# Nanobody design against the Fluoroacetyl-CoA-specific thioesterase-like domain-containing protein

Target, a Fluoroacetyl-CoA-specific thioesterase-like domain-containing protein: MSRLRPGLVGEVEAEVTEGMLAPGGRRVLSTPSMIGLMEGASTRAVDHLLPEGWLTVGYLVNVRHLAAAPLGSRVRARAELIEADGRRLVFRVEAWQGDKKLGEGIHERRIVELRRFLERAGGQ

Starting nanobody, with both chains numbered sequentially as shown: QVQLVESGGGLVQAGGSLRLSCTASGRNVYKLPVAWFRQAPGKERDRVSAISGGGGSTWYHDSVKGRFTISRDNAKNTVYLQMNSLKPEDTAVYYCAATHVPFFGAASQYDYWGQGTQVTVSS

Backbone model:
């Protein structure tokens, strides 16, 4: 946990495939799929630094979807950790197709223990 | 550092079954999508099956649908590939791989790889 400092960066790349498309036949990357890439970038930035049995889970997504990316294009998401406060992590997130910004915003994650996360009895 | 370890490979007669296991150790990779790839001599690695991080979505290559079943036990940090009705053309080295990208994709998209386990199906 002490290894989690602002400035950590994670990135992922993916080709836009049929399962990632917006509804309505426009054949472009959907907002939920862009957000999924941003989450993947965020987990890549930090999860490998956590002790065994611990991971992060999504807590907040506040992003703008600024531009379309067509089926078959290569897109990249980047997450930078900008705040770490106990179990609370805040990321600046972006998504790109080459030099075209597709989206940007803030993503928050919480550090949790896997065993307790898998237990649902207390959530009733 | 994340390490994936495959097990369960071996020699089997056509029509037989094997169960492959992929266990992650080191840093936690729970909730990452996992795929099984296979590579026969002289061929590229092909995705055989994939499973989402939570286990709610699966994918199968057409050549294995109805014969192979992928599953996961996140408490044991393990992904399984049950292979039934094996054919000689299933002979390959099988690799498990994990990615931070939450969609199923080609081998180049995967961040972490196991060493592979040989599956040989005799006629």
């Amino acid at each position: 946990m002490s290894r989690l400092r602002p400035g950590l960066v994670g990135e992922v790349e993916a080709e836009v495939t049929e399962g990632m498309l917006a509804p309505g036949g426009r054949r472009v990357l959907s907002t939920p799929s862009m957000i999924g890439l941003m989450e993947g970038a965020s987990t890549r930035a930090v999860d490998h630094l956590l002790p065994e049995g611990w991971l992060t889970v999504g807590y907040l997504v506040n992003v703008r979807h600024l531009a379309a990316a067509p089926l078959g294009s290569r897109v990249r998401a980047r997450a930078e950790l900008i705040e770490a406060d106990g179990r609370r992590l805040v990321f600046r997130v972006e998504a790109w197709q080459g030099d075209k910004k597709l989206g940007e915003g803030i993503h928050e994650r919480r550090i949790v223990e896997l065993r307790r996360f898998l237990e649902r009895a207390g959530g009733q | 550092q994340v390490q994936l370890v495959e097990s369960g490979g071996g020699l089997v007669q056509a029509g037989g079954s094997l169960r492959l296991s992929c266990t992650a150790s080191g840093r936690n990779v729970y909730k990452l999508p996992v795929a099984w790839f296979r590579q026969a001599p002289g061929k590229e690695r092909d995705r055989v099956s994939a499973i989402s991080g939570g286990g709610g979505s699966t994918w199968y290559h057409d050549s294995v649908k109805g014969r192979f079943t992928i599953s996961r036990d996140n408490a044991k940090n393990t992904v399984y590939l049950q292979m039934n009705s094996l054919k000689p053309e299933d002979t390959a080295v099988y690799y498990c791989a994990a990615t931070h990208v939450p969609f199923f994709g080609a081998a180049s998209q995967y961040d972490y790889w196991g060493q592979g386990t040989q599956v040989t199906v005799s006629s």

Every structure and binding outcome here is a prediction computed from modeled complexes of the two proteins, not a measurement.

## Round 1: D111H

Scoring D111H suggests much poorer binding to the target than the start, so the starting design stays the best design so far. D111 sits in the binder's CDR3 and forms a salt bridge with the target's R44, on a helix. With histidine there, the model no longer settles on a reliable placement, so no new contacts can be read. Histidine is mostly neutral at physiological pH, so losing the attraction between opposite charges probably contributes.

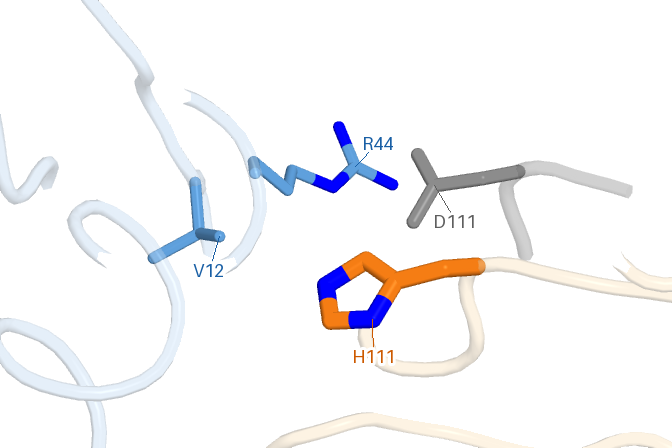
Close-up of D111H near target residues V12 and R44, with the old side chain in gray, the new one in orange and the target in blue. Here and below, any dashes link polar atoms that lie close in one sampled model; only those that persist from model to model count as bonds in the text.

## Round 2: Y30I

Y30I — predicted call: far worse. The starting design is kept. Y30, in the binder's CDR1, rests against a greasy patch of the target made by L55, L114 and F117. Isoleucine is greasy too, yet the modeled complex loses its dependable arrangement. The likely shortfall is size and aromaticity: isoleucine is smaller and has no ring to spread over that patch.

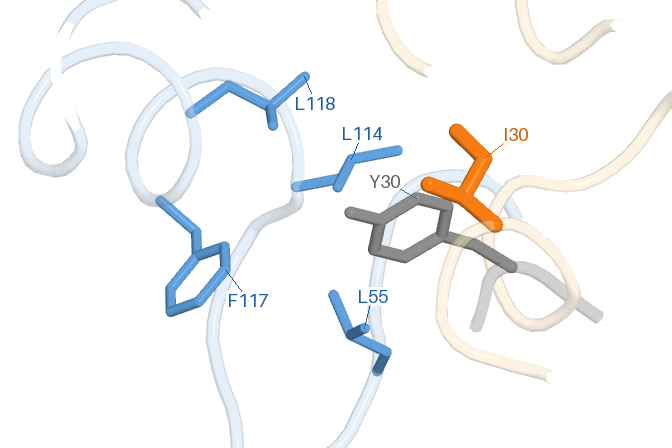
Close-up of Y30I beside target residues L55, L114, F117 and L118.

## Round 3: N28T and D111H

Due to N28T and D111H together, the interaction is reinforced, according to the prediction. The pair is carried forward as the best design so far. In CDR1, N28 uses its side chain to hydrogen-bond the backbone of the target's W54; T28 has no lasting contact of its own. In CDR3, H111 replaces the salt bridge to R44 with packing against that same residue. P102, elsewhere in CDR3, also loses its contact with the target's L37.

The listed contacts therefore do not explain the gain. D111H alone fares far worse in round 1, so the benefit depends on the combination, but N28T is never tried by itself. The pair does show that the D111 salt bridge is not indispensable in the model.

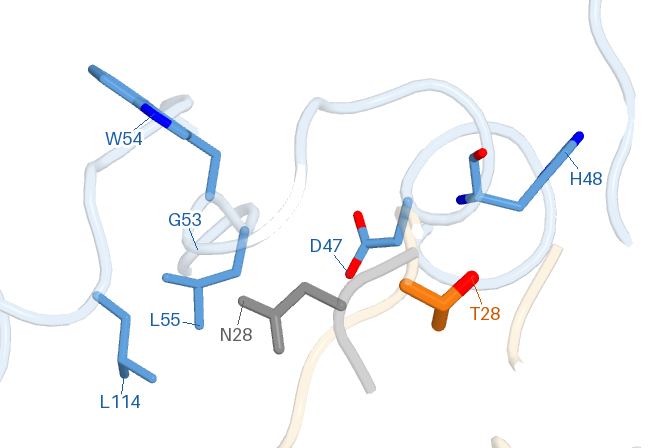
Close-up of N28T near target residues D47, H48, G53, W54, L55 and L114.

## Round 4: R27K

According to the prediction, R27K makes the binder much worse at holding the target, and the round 3 design stays in place. R27, in CDR1, packs against the target's H48 while lying near R3, a target residue of like charge. Lysine keeps the positive charge, but the model finds no trustworthy pose for it. Charge alone is evidently not enough here; arginine's broader, flatter end group may matter, though the contacts do not settle the point.

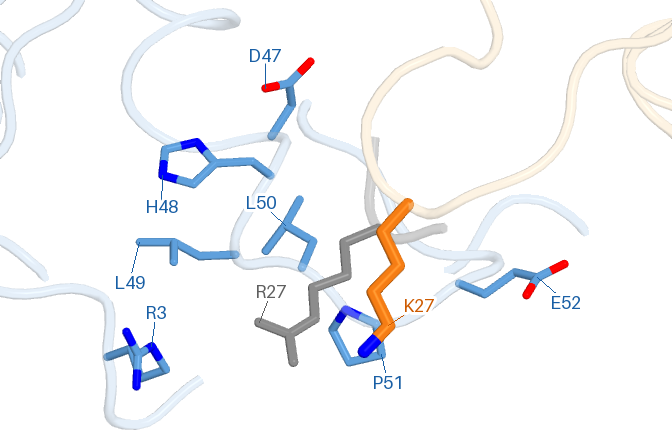
Close-up of R27K near target residues R3, D47, H48, L49, L50, P51 and E52.

## Round 5: T28G and F103R

Checked T28G with F103R in silico; the pair looks like a severe binder downgrade, and the best design so far is unchanged. T28 has no steady target contact at this stage. F103, in CDR3, is buried against the target's M20, S33 and L37. The double mutant has no reliable predicted placement. Putting a charged arginine into a largely greasy pocket is a plausible cause, but with two mutations made at once, neither can be blamed for certain.

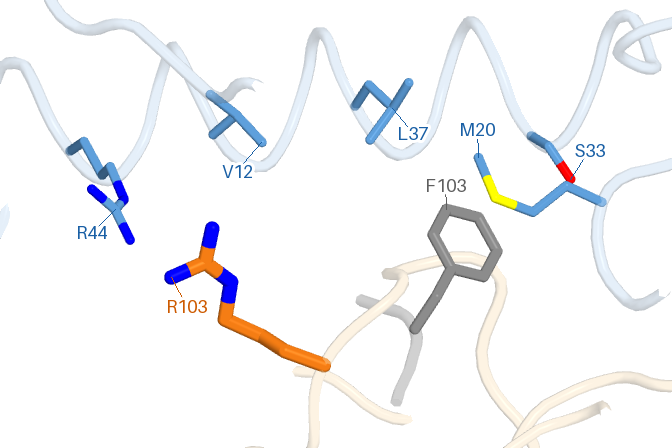
Close-up of F103R near target residues V12, M20, S33, L37 and R44.

## Round 6: R27L and Y30V

Scoring R27L with Y30V suggests far poorer binding to the target, so the pair is dropped. Before the change, R27 packs on the target's H48, while Y30 touches G53 and L114 and hydrogen-bonds to the backbone of G53. Afterward, neither new side chain can be placed with confidence. Leucine gives up a positive charge, and valine gives up both the ring and the hydroxyl. Either loss could hurt, and this round does not separate them.

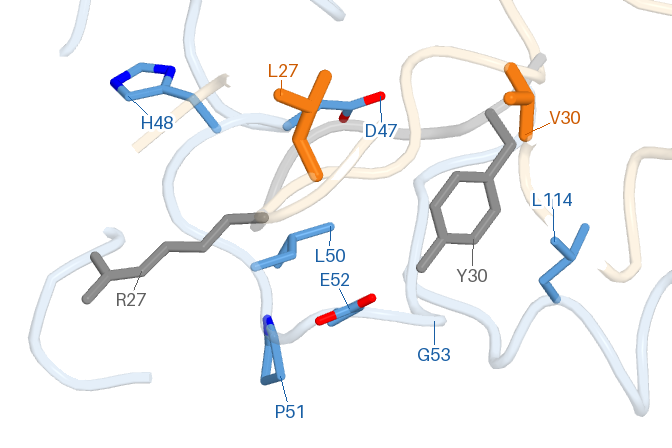
Close-up of R27L and Y30V laid onto the earlier design's pose, near target residues D47, H48, L50, P51, E52, G53 and L114.

## Round 7: H100Y

H100Y — predicted call: better. It becomes the best design so far. H100, in CDR3, packs on the target's G40, T43 and R44 and hydrogen-bonds to T43. Y100 keeps the packing, extends it to D47, and trades the T43 hydrogen bond for one to D47. P102 also regains its contact with L37. A larger aromatic side chain that can still hydrogen-bond seems to suit this helical surface, which mixes small, polar and charged residues.

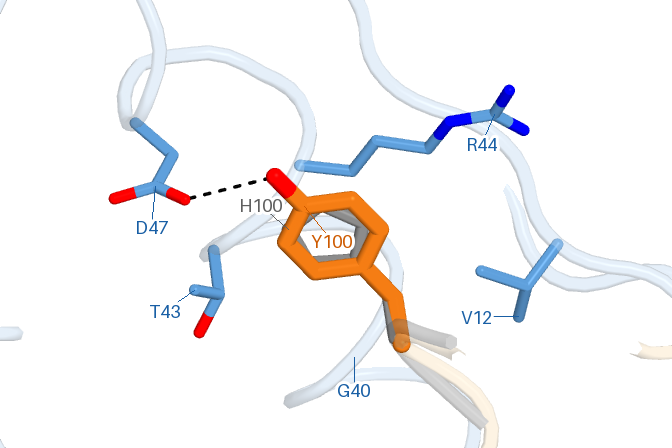
Close-up of H100Y near target residues V12, G40, T43, R44 and D47.

## Round 8: P33T

Due to P33T, the interaction is reinforced in the prediction, and the mutation is carried forward. Yet position 33, at the end of the CDR1 region, has no steady contact with the target as either proline or threonine. The contacts offer no explanation. An indirect effect on the loop is possible, since proline restricts a backbone more than threonine does, but nothing here demonstrates it.

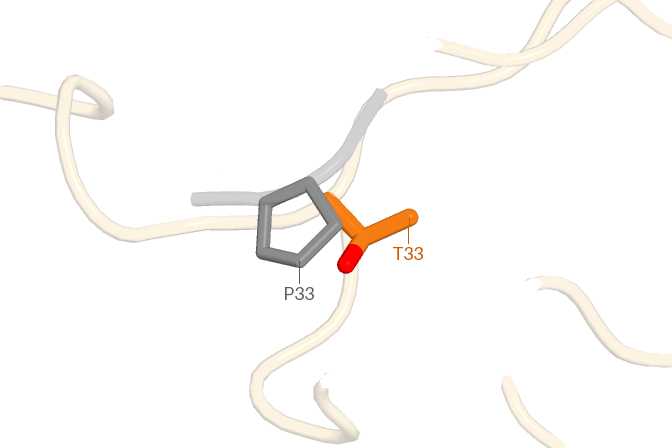
Close-up of P33T, where no target residue lies close enough to be drawn.

## Round 9: Y30K and L32I

According to the prediction, Y30K with L32I makes the binder much worse at holding the target, so the round 8 design stands. Y30 now packs on the target's L114, F117 and L118, while L32 makes only marginal contact with D47. The changed pair has no dependable pose. A charged lysine is a poor match for that greasy patch, which probably matters more than the mild leucine-to-isoleucine swap, although the two are not tested apart.

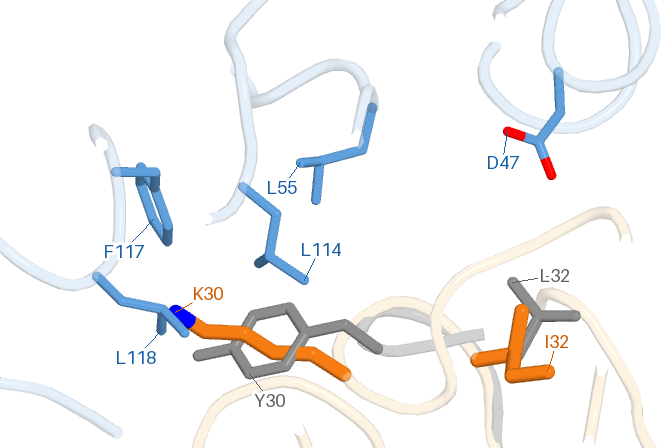
Close-up of Y30K and L32I laid onto the earlier design's pose, near target residues D47, L55, L114, F117 and L118.

## Round 10: Y100K

Checked Y100K in silico; it looks like a major binder downgrade, and Y100 is retained. Y100 packs on the target's G40, T43, R44 and D47 and hydrogen-bonds to D47. Lysine might be expected to like the acidic D47, but no confident arrangement emerges. It lacks an aromatic ring, and its positive charge would sit near R44, so both may count against it.

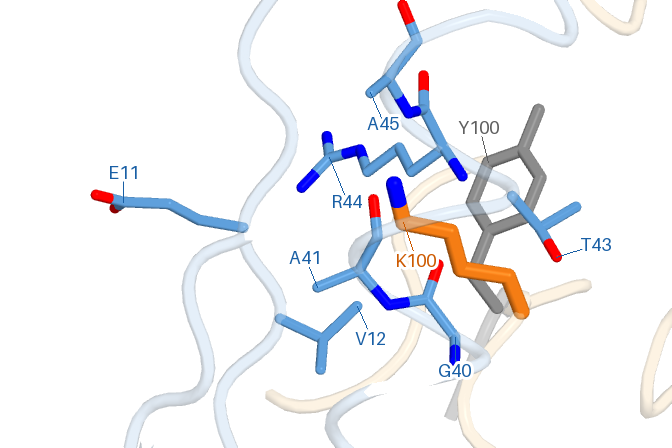
Close-up of Y100K laid onto the earlier design's pose, near target residues E11, V12, G40, A41, T43, R44 and A45.

## Round 11: G26T and F103R

Scoring G26T with F103R suggests far poorer binding to the target, and the best design so far does not change. G26, at the start of CDR1, only grazes the target's E52. F103 still fills the pocket formed by M20, S33 and L37. The model cannot place the double mutant reliably. Arginine's charge is again the likelier problem, but G26T is not tested separately.

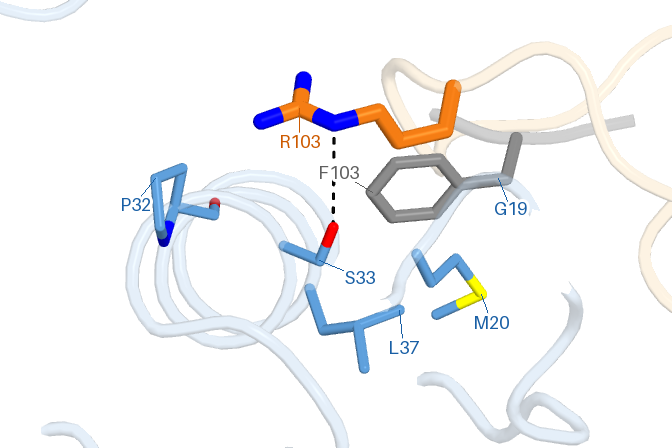
Close-up of F103R near target residues G19, M20, P32, S33 and L37.

## Round 12: P102A

P102A — predicted call: far worse. Proline is kept. P102, in CDR3, packs on the target's G36 and L37, next to the F103 pocket. Alanine has no steady target contact. It is smaller, so lost packing is a reasonable explanation, and here a single mutation carries the whole effect.

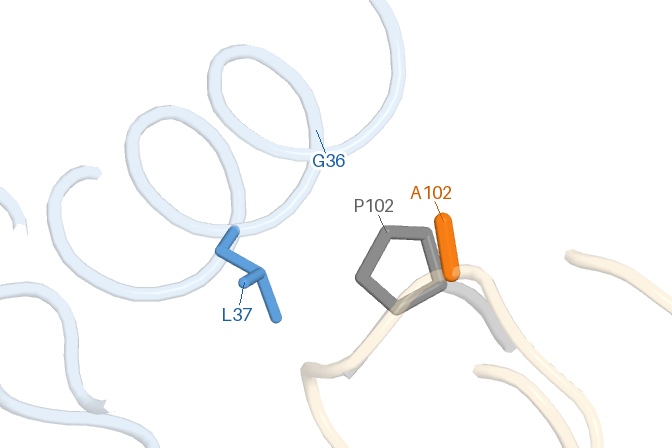
Close-up of P102A near target residues G36 and L37.

## Round 13: T28V

Due to T28V, the predicted interaction is essentially undisturbed, and T28 stays in the best design so far. T28 now hydrogen-bonds through its side chain to the backbone of the target's G53. Valine cannot do that, but it packs on G53 and L114 instead. The two side chains are similar in size, and greasy contact appears to make up for the lost polar one.

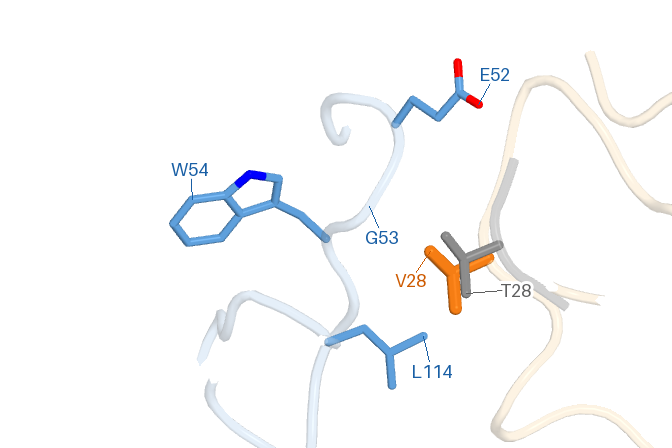
Close-up of T28V near target residues E52, G53, W54 and L114.

## Round 14: F103K

According to the prediction, F103K makes the binder much worse at holding the target, so F103 remains. The phenylalanine packs on the target's M20, S33 and L37. Lysine touches G19 instead, and the whole pose shifts. This time the mutation stands alone, which supports the inference that a charged side chain does not belong in this pocket.

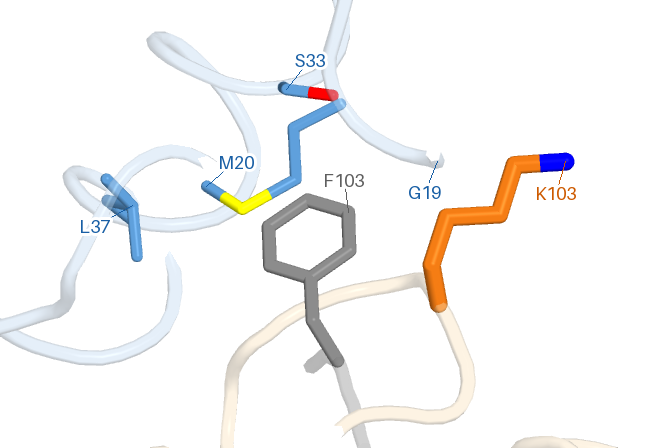
Close-up of F103K near target residues G19, M20, S33 and L37.

## Round 15: L32F

Checked L32F in silico; it looks like a wash, so the round 8 design is kept. Both L32 and F32, in CDR1, make only slight contact with the target's D47. Around the new ring, K31 gains packing and a salt bridge with D47, and T28 gains packing on L114. These additions bring no predicted benefit, a reminder that more contacts need not mean a better design.

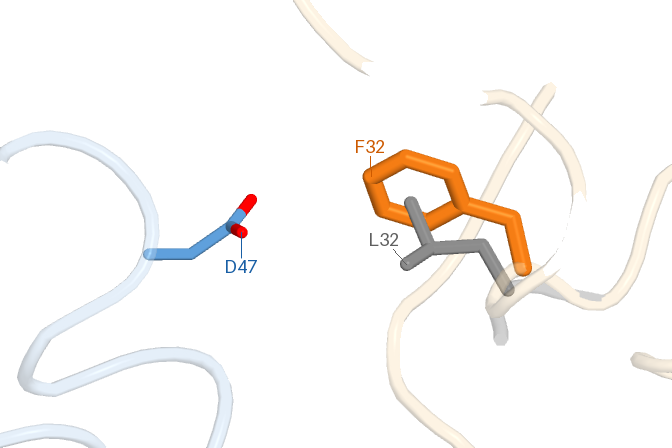
Close-up of L32F near target residue D47.

## The final design

The overall best is the round 8 design, which carries N28T, P33T, H100Y and D111H. It is predicted to be far better than the start, with a confident modeled interface.

Final nanobody: QVQLVESGGGLVQAGGSLRLSCTASGRTVYKLTVAWFRQAPGKERDRVSAISGGGGSTWYHDSVKGRFTISRDNAKNTVYLQMNSLKPEDTAVYYCAATYVPFFGAASQYHYWGQGTQVTVSS

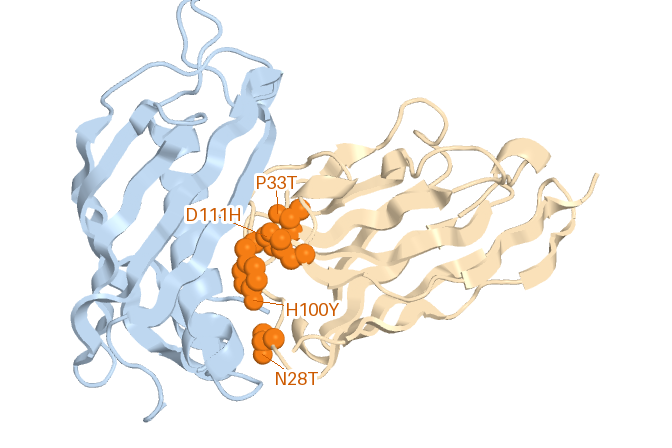
The whole final complex, with the target in pale blue, the binder in pale orange and the side chains that differ from the start as orange spheres.

## What this target wants from a binder

The predictions favor a greasy, aromatic core flanked by polar contacts. F103 fills the pocket of M20, S33 and L37, and lysine there fares far worse; arginine does too, though only alongside other mutations. Beside it, P102 covers G36 and L37, and trimming it to alanine is costly. Y30 covers L114, F117 and L118. Isoleucine alone fails there, and valine and lysine fail in pairs, so a large aromatic is the safest choice.

Position 100 favors tyrosine, which reaches T43, R44 and D47. Histidine is workable but weaker in the predictions, and lysine is to be avoided. R27 packs on H48 and pairs with D47 in the final model; keep the arginine, since even lysine fares badly.

Other positions are more forgiving or less clear. Threonine and valine are interchangeable at 28, and leucine and phenylalanine at 32. T33 helps without touching the target, for reasons the contacts do not show. H111 contacts V12 and R44 in the final model, but D111H succeeds only alongside N28T, so those two are best moved together.